Scientist: The surface this binder covers combines a helix, several strands and nearby loops on a DUF3781 domain-containing protein from Lactobacillaceae.

The target sequence is: MLDNSELLALIKERVCYTDLVYQRVNTKLKVDLSRAEIETLVQAILGDQQAMLKKRGKNYYVTSLARHTRLTINSFNFRLITADRI

The starting design, an 86-residue minibinder, is: GLERALDILAKQAENEMEKLFVEILREIAKEYADAIRKKFKSEREMLELVSFIFDLLKVEADEEGGKLSEEEIREKARKEVKEALQ

In silico complex, binder last:
Amino acid sequence: MLDNSELLALIKERVCYTDLVYQRVNTKLKVDLSRAEIETLVQAILGDQQAMLKKRGKNYYVTSLARHTRLTINSFNFRLITADRI
Amino acid sequence: GLERALDILAKQAENEMEKLFVEILREIAKEYADAIRKKFKSEREMLELVSFIFDLLKVEADEEGGKLSEEEIREKARKEVKEALQ
Repeated sequence: MLDNSELLALIKERVCYTDLVYQRVNTKLKVDLSRAEIETLVQAILGDQQAMLKKRGKNYYVTSLARHTRLTINSFNFRLITADRI
Repeated sequence: GLERALDILAKQAENEMEKLFVEILREIAKEYADAIRKKFKSEREMLELVSFIFDLLKVEADEEGGKLSEEEIREKARKEVKEALQ
């Protein structure tokens, strides 16, 4: 059984991306980042020592208050589903 | 093609709500079929599209506490297909 710190590290290691999610992240966060910049942002959020992790249904929700961002990640295949400004 | 991608997705539906999402996605995919086939050149890309929208519908339902009407789900799916076709 993984604690939240271990689970967050697993998510950071395993997160993956469909071609469609990059445009969605830019739209939802109102930014215009390259694919690499989006992946770097996602890694920074998942590496935030103060990130809050919650599993609800089939999804992980990872919130970084420092970056005002919540990530939604499929818990079965680790695909980034969406991002929301908080 | 598109019909087979939707058949594959349908096998992933685990409850009545998810089955409804797939039924609505079939309807919307028919509505935009020519545009989908023009932009998404393989069955794998089409499956990625419909799987992506399926995940988004599940996130929307979680956010609304499972209180989305069929018509609200249809509108969300249509919006997401249009955005993916841009």

How do they meet?

Colleague: Mostly through the binder's third helix, which runs from the target's helical L20, V21 and R24 across to strand residues such as I81 and R56. All the structures and binding effects we discuss are computed, not measured. Each mutant is made from, and compared with, the baseline, meaning the best design so far.

Scientist: Is the mutant with E14Q and E48D a better binder than the baseline?

Colleague: No, it's predicted to be poorer. In a binder loop, Q14 makes a hydrogen bond to target K58 where E14 has a salt bridge. On the third helix, the shorter D48 gives up target T18 and the backbone of D19, and only grazes L20. Either mutation could be responsible, and neither is kept.

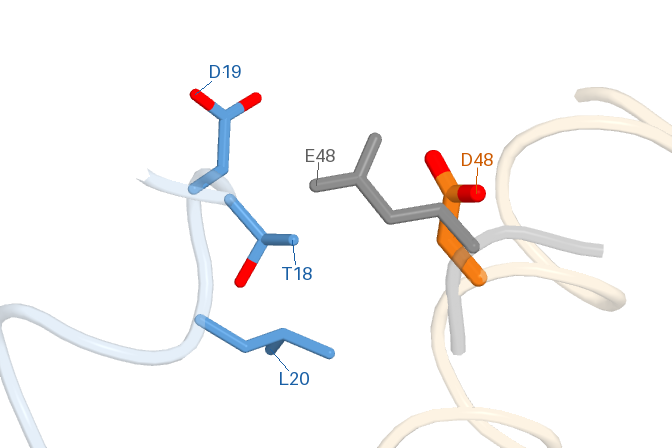
E48D beside target T18, D19 and L20, with the old side chain gray, the new one orange and target residues blue. Here and below, any dashes link polar atoms that lie close in one sampled model; the text follows the consensus of the predictions, so the two can differ.

Scientist: Is D55T with D62E, both on the third helix, an improvement?

Colleague: No, the prediction is roughly equal, so the baseline stays. T55 rests against target I81 as D55 does. E62 keeps the backbone hydrogen bond with target R56 and adds a bond to N59, while binder V59 gains target T72. However, binder E18 loses its salt bridge to target K58, and binder E48 loses its hold on T18 and D19. The gains and losses may cancel.

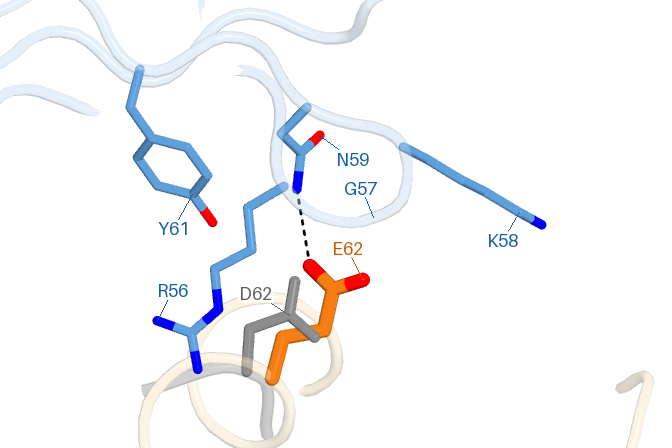
D62E with target R56, N59 and Y61.

Scientist: Is the mutant with E18A and F40L predicted to be the better binder?

Colleague: No, it's predicted worse and is dropped. Alanine on the second helix cannot form the salt bridge to target K58, and the smaller leucine in the binder's loop loses steady contact with target L20. A charge pair and a hydrophobic contact vanish together, so their costs can't be separated.

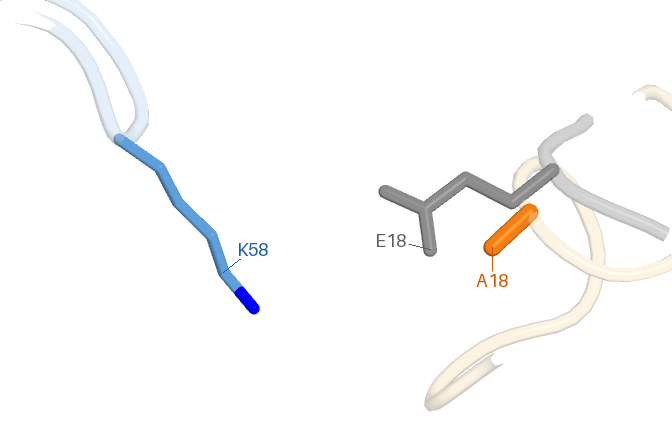
E18A with target K58.

Scientist: What's the effect of F52I with E80D?

Colleague: Negative, and strongly so in the prediction. In the baseline, F52 on the third helix lies against target L20, V21 and R24, while E80 on the fourth pairs with that same arginine. The mutant can't be placed reliably on the target. Both replacements have less reach, which plausibly loosens the grip on the target's helix.

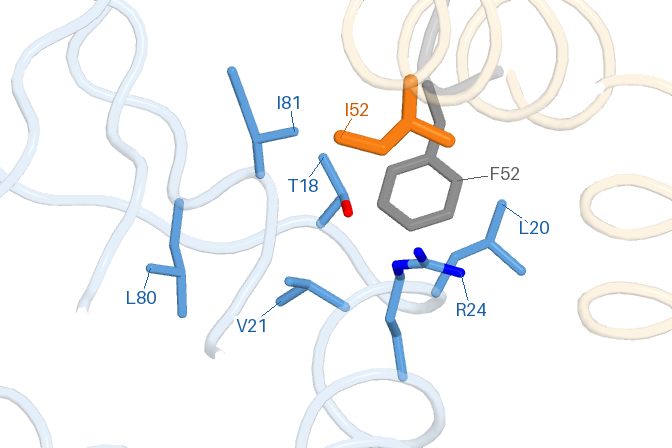
F52I among target L20, V21, R24 and I81.

Scientist: Does binding suffer with D34E?

Colleague: No, it's expected to hold steady. This second-helix position makes no lasting target contact with either side chain, and its charge is unchanged. The baseline keeps D34.

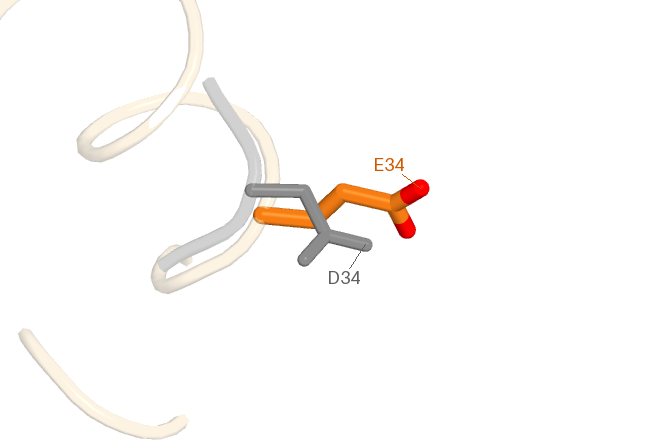
D34E, with no target residue near enough to draw.

Scientist: Do E16P and A84I together make a better binder?

Colleague: Yes, a better one by prediction, and both are carried into the new baseline. The contacts don't explain why. Position 16 on the second helix has no steady target contact before or after, and position 84 on the fourth only brushes target L20 either way. Proline might stiffen the start of its helix, but that is conjecture, and neither mutation is tested alone.

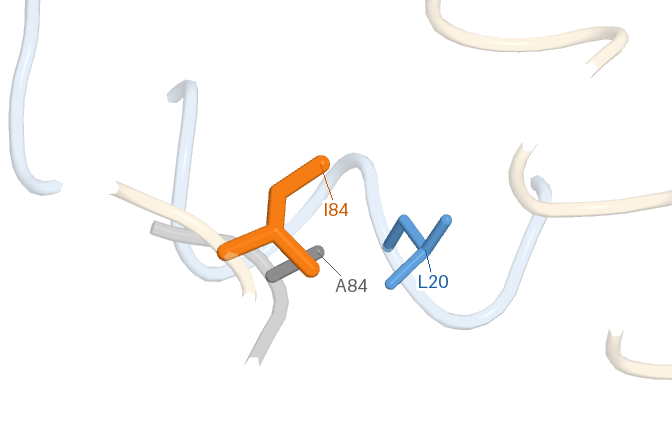
A84I near target L20.

Scientist: Is L49Q an improvement on that baseline?

Colleague: No, it's a large predicted step backward. L49, on the third helix, sits against target L20, and with glutamine no dependable binding arrangement emerges. Two leucines shield each other from water, whereas a buried amide needs hydrogen-bond partners that leucine's side chain cannot offer. That mismatch is the likely cause.

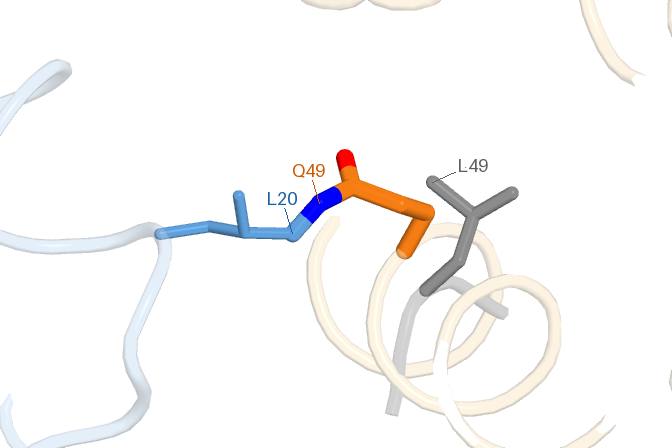
L49Q beside target L20.

Scientist: Is the E63Q mutant predicted to bind better?

Colleague: No, it's predicted comparable, and E63 stays. This third-helix glutamate forms a salt bridge with target R70 but also lies near the negative D84. Glutamine only skims those two and target Y61. Removing the charge may take away an attraction and a repulsion of similar size.

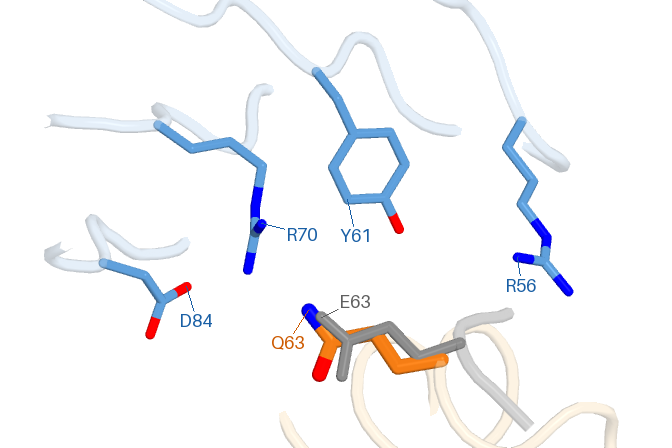
E63Q with target Y61, R70 and D84.

Scientist: What's the effect of E18Q with L56R?

Colleague: Sharply negative, as computed, with no trustworthy placement of the binder. Baseline E18 pairs with target K58, and L56 on the third helix nestles against target R24 and I81. Arginine would bring positive charge beside R24 and onto a hydrophobic contact. That looks unfavorable, though losing the charge at 18 may contribute.

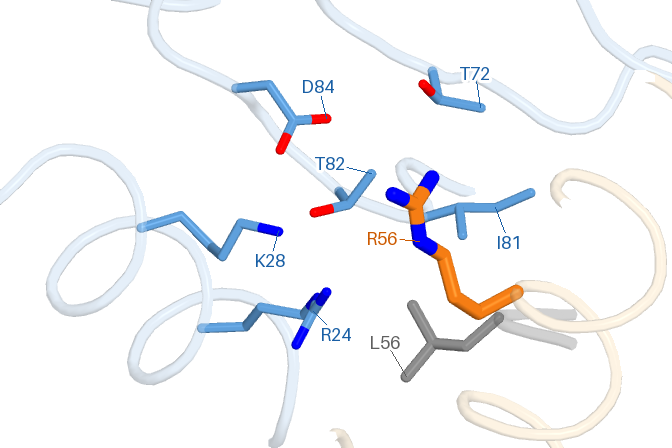
L56R with target R24, K28 and I81.

Scientist: Does binding suffer with E48K and F52L?

Colleague: Yes, modelled binding suffers. K48 loses glutamate's contacts with target T18 and the D19 backbone, making only glancing contact with D19 and L20. L52 retains target L20 but lets go of V21 and R24. Leucine is hydrophobic, yet it seems unable to span what the ring spans, though the pairing leaves its share of the loss uncertain.

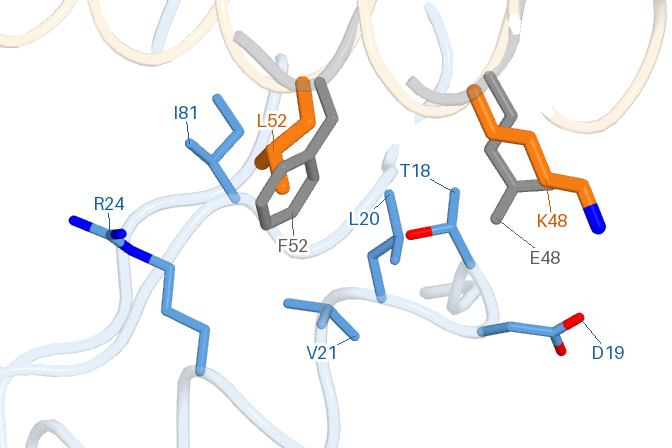
F52L and E48K with target T18, D19, L20, V21 and R24.

Scientist: Is E48N alone a better binder than the baseline?

Colleague: No, they're predicted to be on par, so E48 remains. Asparagine also loses target T18 and the D19 backbone bond, and just grazes L20. Those contacts may be dispensable, or their loss may be offset by removing a negative charge near D19. Losing them therefore needn't explain the earlier setbacks involving position 48.

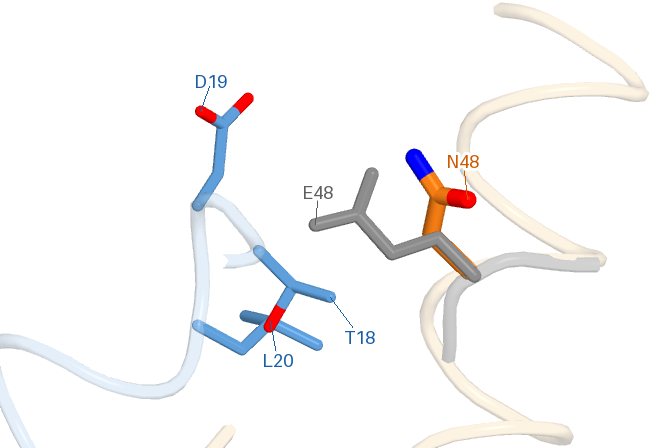
E48N beside target T18, D19 and L20.

Scientist: Is E48H with E80K an improvement?

Colleague: No, it's a predicted step backward. H48 keeps only a light touch on target L20, much like asparagine. K80 turns a salt bridge with target R24 into a meeting of positive charges, although binder E60 now pairs with R24. I suspect the charge reversal, but histidine isn't cleared.

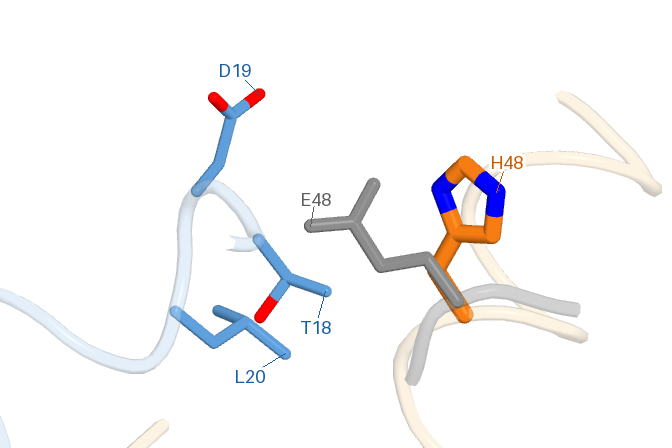
E48H beside target T18, D19 and L20.

Scientist: Is the L56W mutant predicted to be the better binder?

Colleague: No, it's predicted far worse. Leucine fits against target R24 and I81, while the tryptophan mutant finds no convincing position. Tryptophan is also hydrophobic, so the inference is that size and shape matter here. The earlier arginine is larger than leucine too.

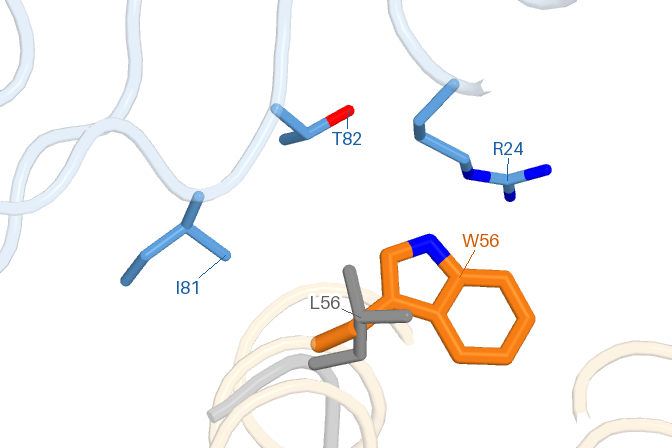
L56W with target R24, I81 and T82.

Scientist: What's the effect of F52V with D55E?

Colleague: Strongly negative in the prediction, and the complex is too uncertain to read new contacts from. Valine probably can't replace the ring against target L20, V21 and R24, and its branching suits helices less well. The longer acid at 55, where aspartate meets target I81, may add to the damage.

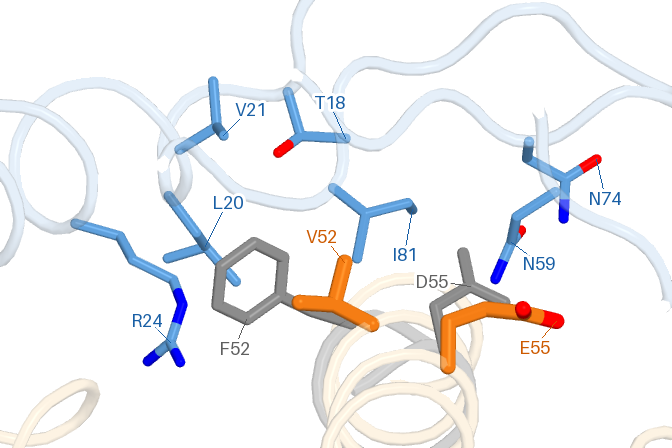
F52V and D55E with target L20, V21, R24, N74 and I81.

Scientist: Does binding suffer with F52P?

Colleague: Yes, predicted binding suffers badly, and no reliable complex forms. Proline removes the ring that covers the target's helix. It also lacks the backbone hydrogen a helix needs, so it may distort the binder's main contact helix as well.

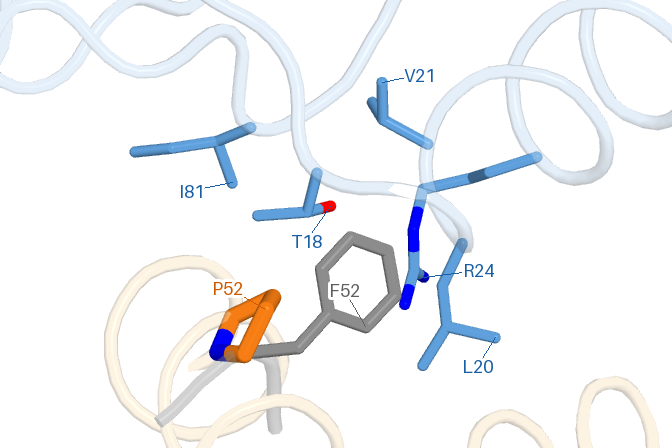
F52P among target L20, V21, R24 and I81.

Scientist: Does V59Q make a better binder?

Colleague: No, a much poorer one by prediction. V59 on the third helix leans on target I81, whereas glutamine meets T72 instead. Binder K58 also ceases to sit near target K58, but easing that repulsion doesn't rescue the mutant. A compact hydrophobic side chain against I81 appears to matter.

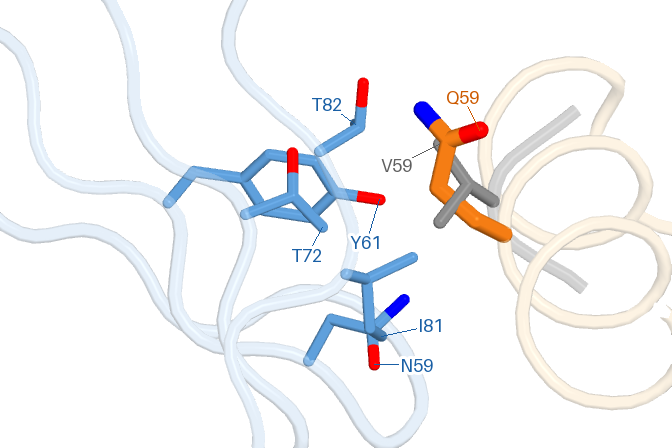
V59Q with target Y61, T72 and I81.

Scientist: Is K58R on the binder an improvement?

Colleague: Yes, a large predicted improvement, and it joins the baseline. This third-helix lysine lies near the target's own K58. Arginine is still positive, but it also settles against that target residue. Its broad, flat end may supply enough contact to outweigh the repulsion.

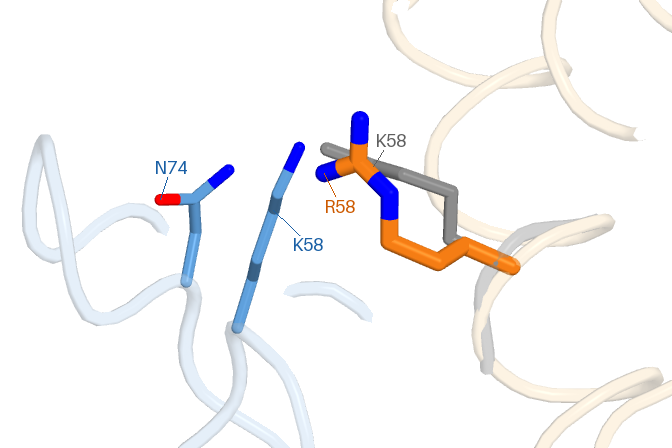
Binder K58R with target K58 and N74.

Scientist: Is the mutant with R58N and D62E predicted to bind better than that?

Colleague: Yes, it's predicted better, and both mutations are kept. N58 hardly meets target K58, giving up arginine's packing but removing the like charge. E62 retains the backbone bond with target R56 and the hydrogen bond to Y61 that D62 has in this baseline, and adds one to N59. Binder E63 loses its salt bridge to target R70. Less repulsion and extra hydrogen bonding could both help, but D62E brings no gain alongside D55T, so it can't simply take the credit.

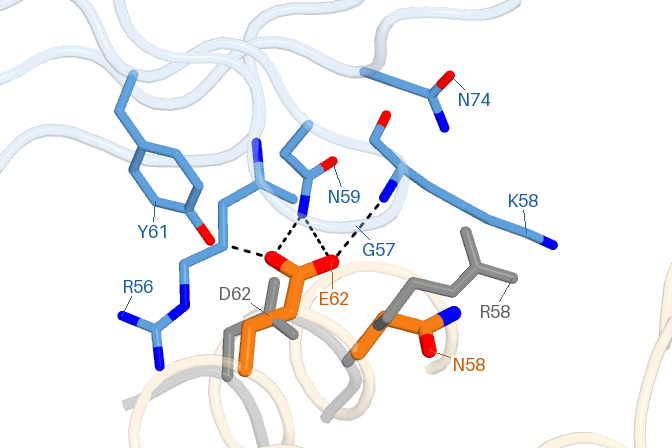
D62E and R58N with target R56, K58, N59 and Y61.

Scientist: What's the effect of F52V with E62F?

Colleague: Heavily negative, as modelled. V52 holds target L20 but loses V21 and R24. F62 lies against target R56 and Y61 without glutamate's hydrogen bonds, and the return of binder E63's salt bridge to R70 doesn't compensate. Both ends of the contact helix may be weakened, and the baseline stands.

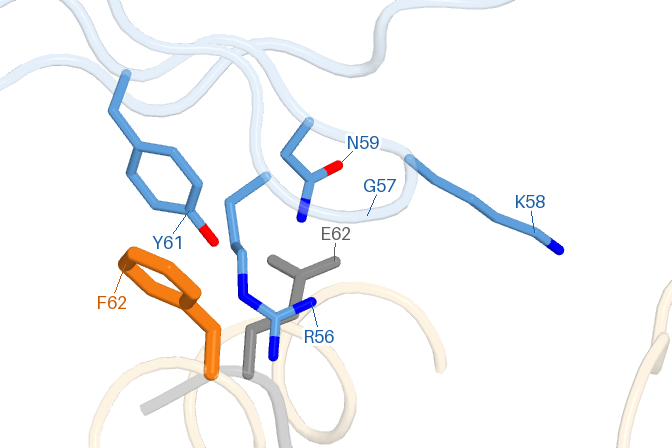
E62F with target R56, N59 and Y61.

Scientist: Which design comes out best overall?

Colleague: The one carrying E16P, K58N, D62E and A84I. It's predicted to bind far better than the start, and its interface is modelled with confidence.

Its sequence is: GLERALDILAKQAENPMEKLFVEILREIAKEYADAIRKKFKSEREMLELVSFIFDLLNVEAEEEGGKLSEEEIREKARKEVKEILQ

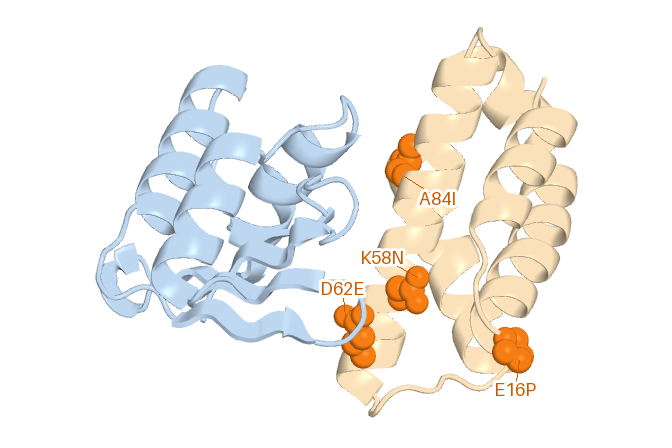
The whole final complex, with the target pale blue, the binder pale orange and side chains that differ from the start as orange spheres.

Scientist: So what does this target want from a binder?

Colleague: The predictions favor a closely fitted hydrophobic stripe along the binder's third helix. That means leucine at 49 against target L20, phenylalanine at 52 across L20, V21 and R24, leucine at 56 against R24 and I81, and valine at 59 against I81.

Around that stripe, they favor polar partners. Binder E14 and E18 pair with target K58, E80 pairs with R24, and E62 hydrogen-bonds with R56, N59 and Y61, though the evidence for each comes from paired mutations. At binder position 58, arginine is preferred to lysine, and asparagine combined with E62 does better still. Positions 48 and 63 tolerate asparagine and glutamine, respectively.

The predictions argue against glutamine at 49 or 59, bulkier residues at 56, smaller side chains or proline at 52, and probably added positive charge facing target R24.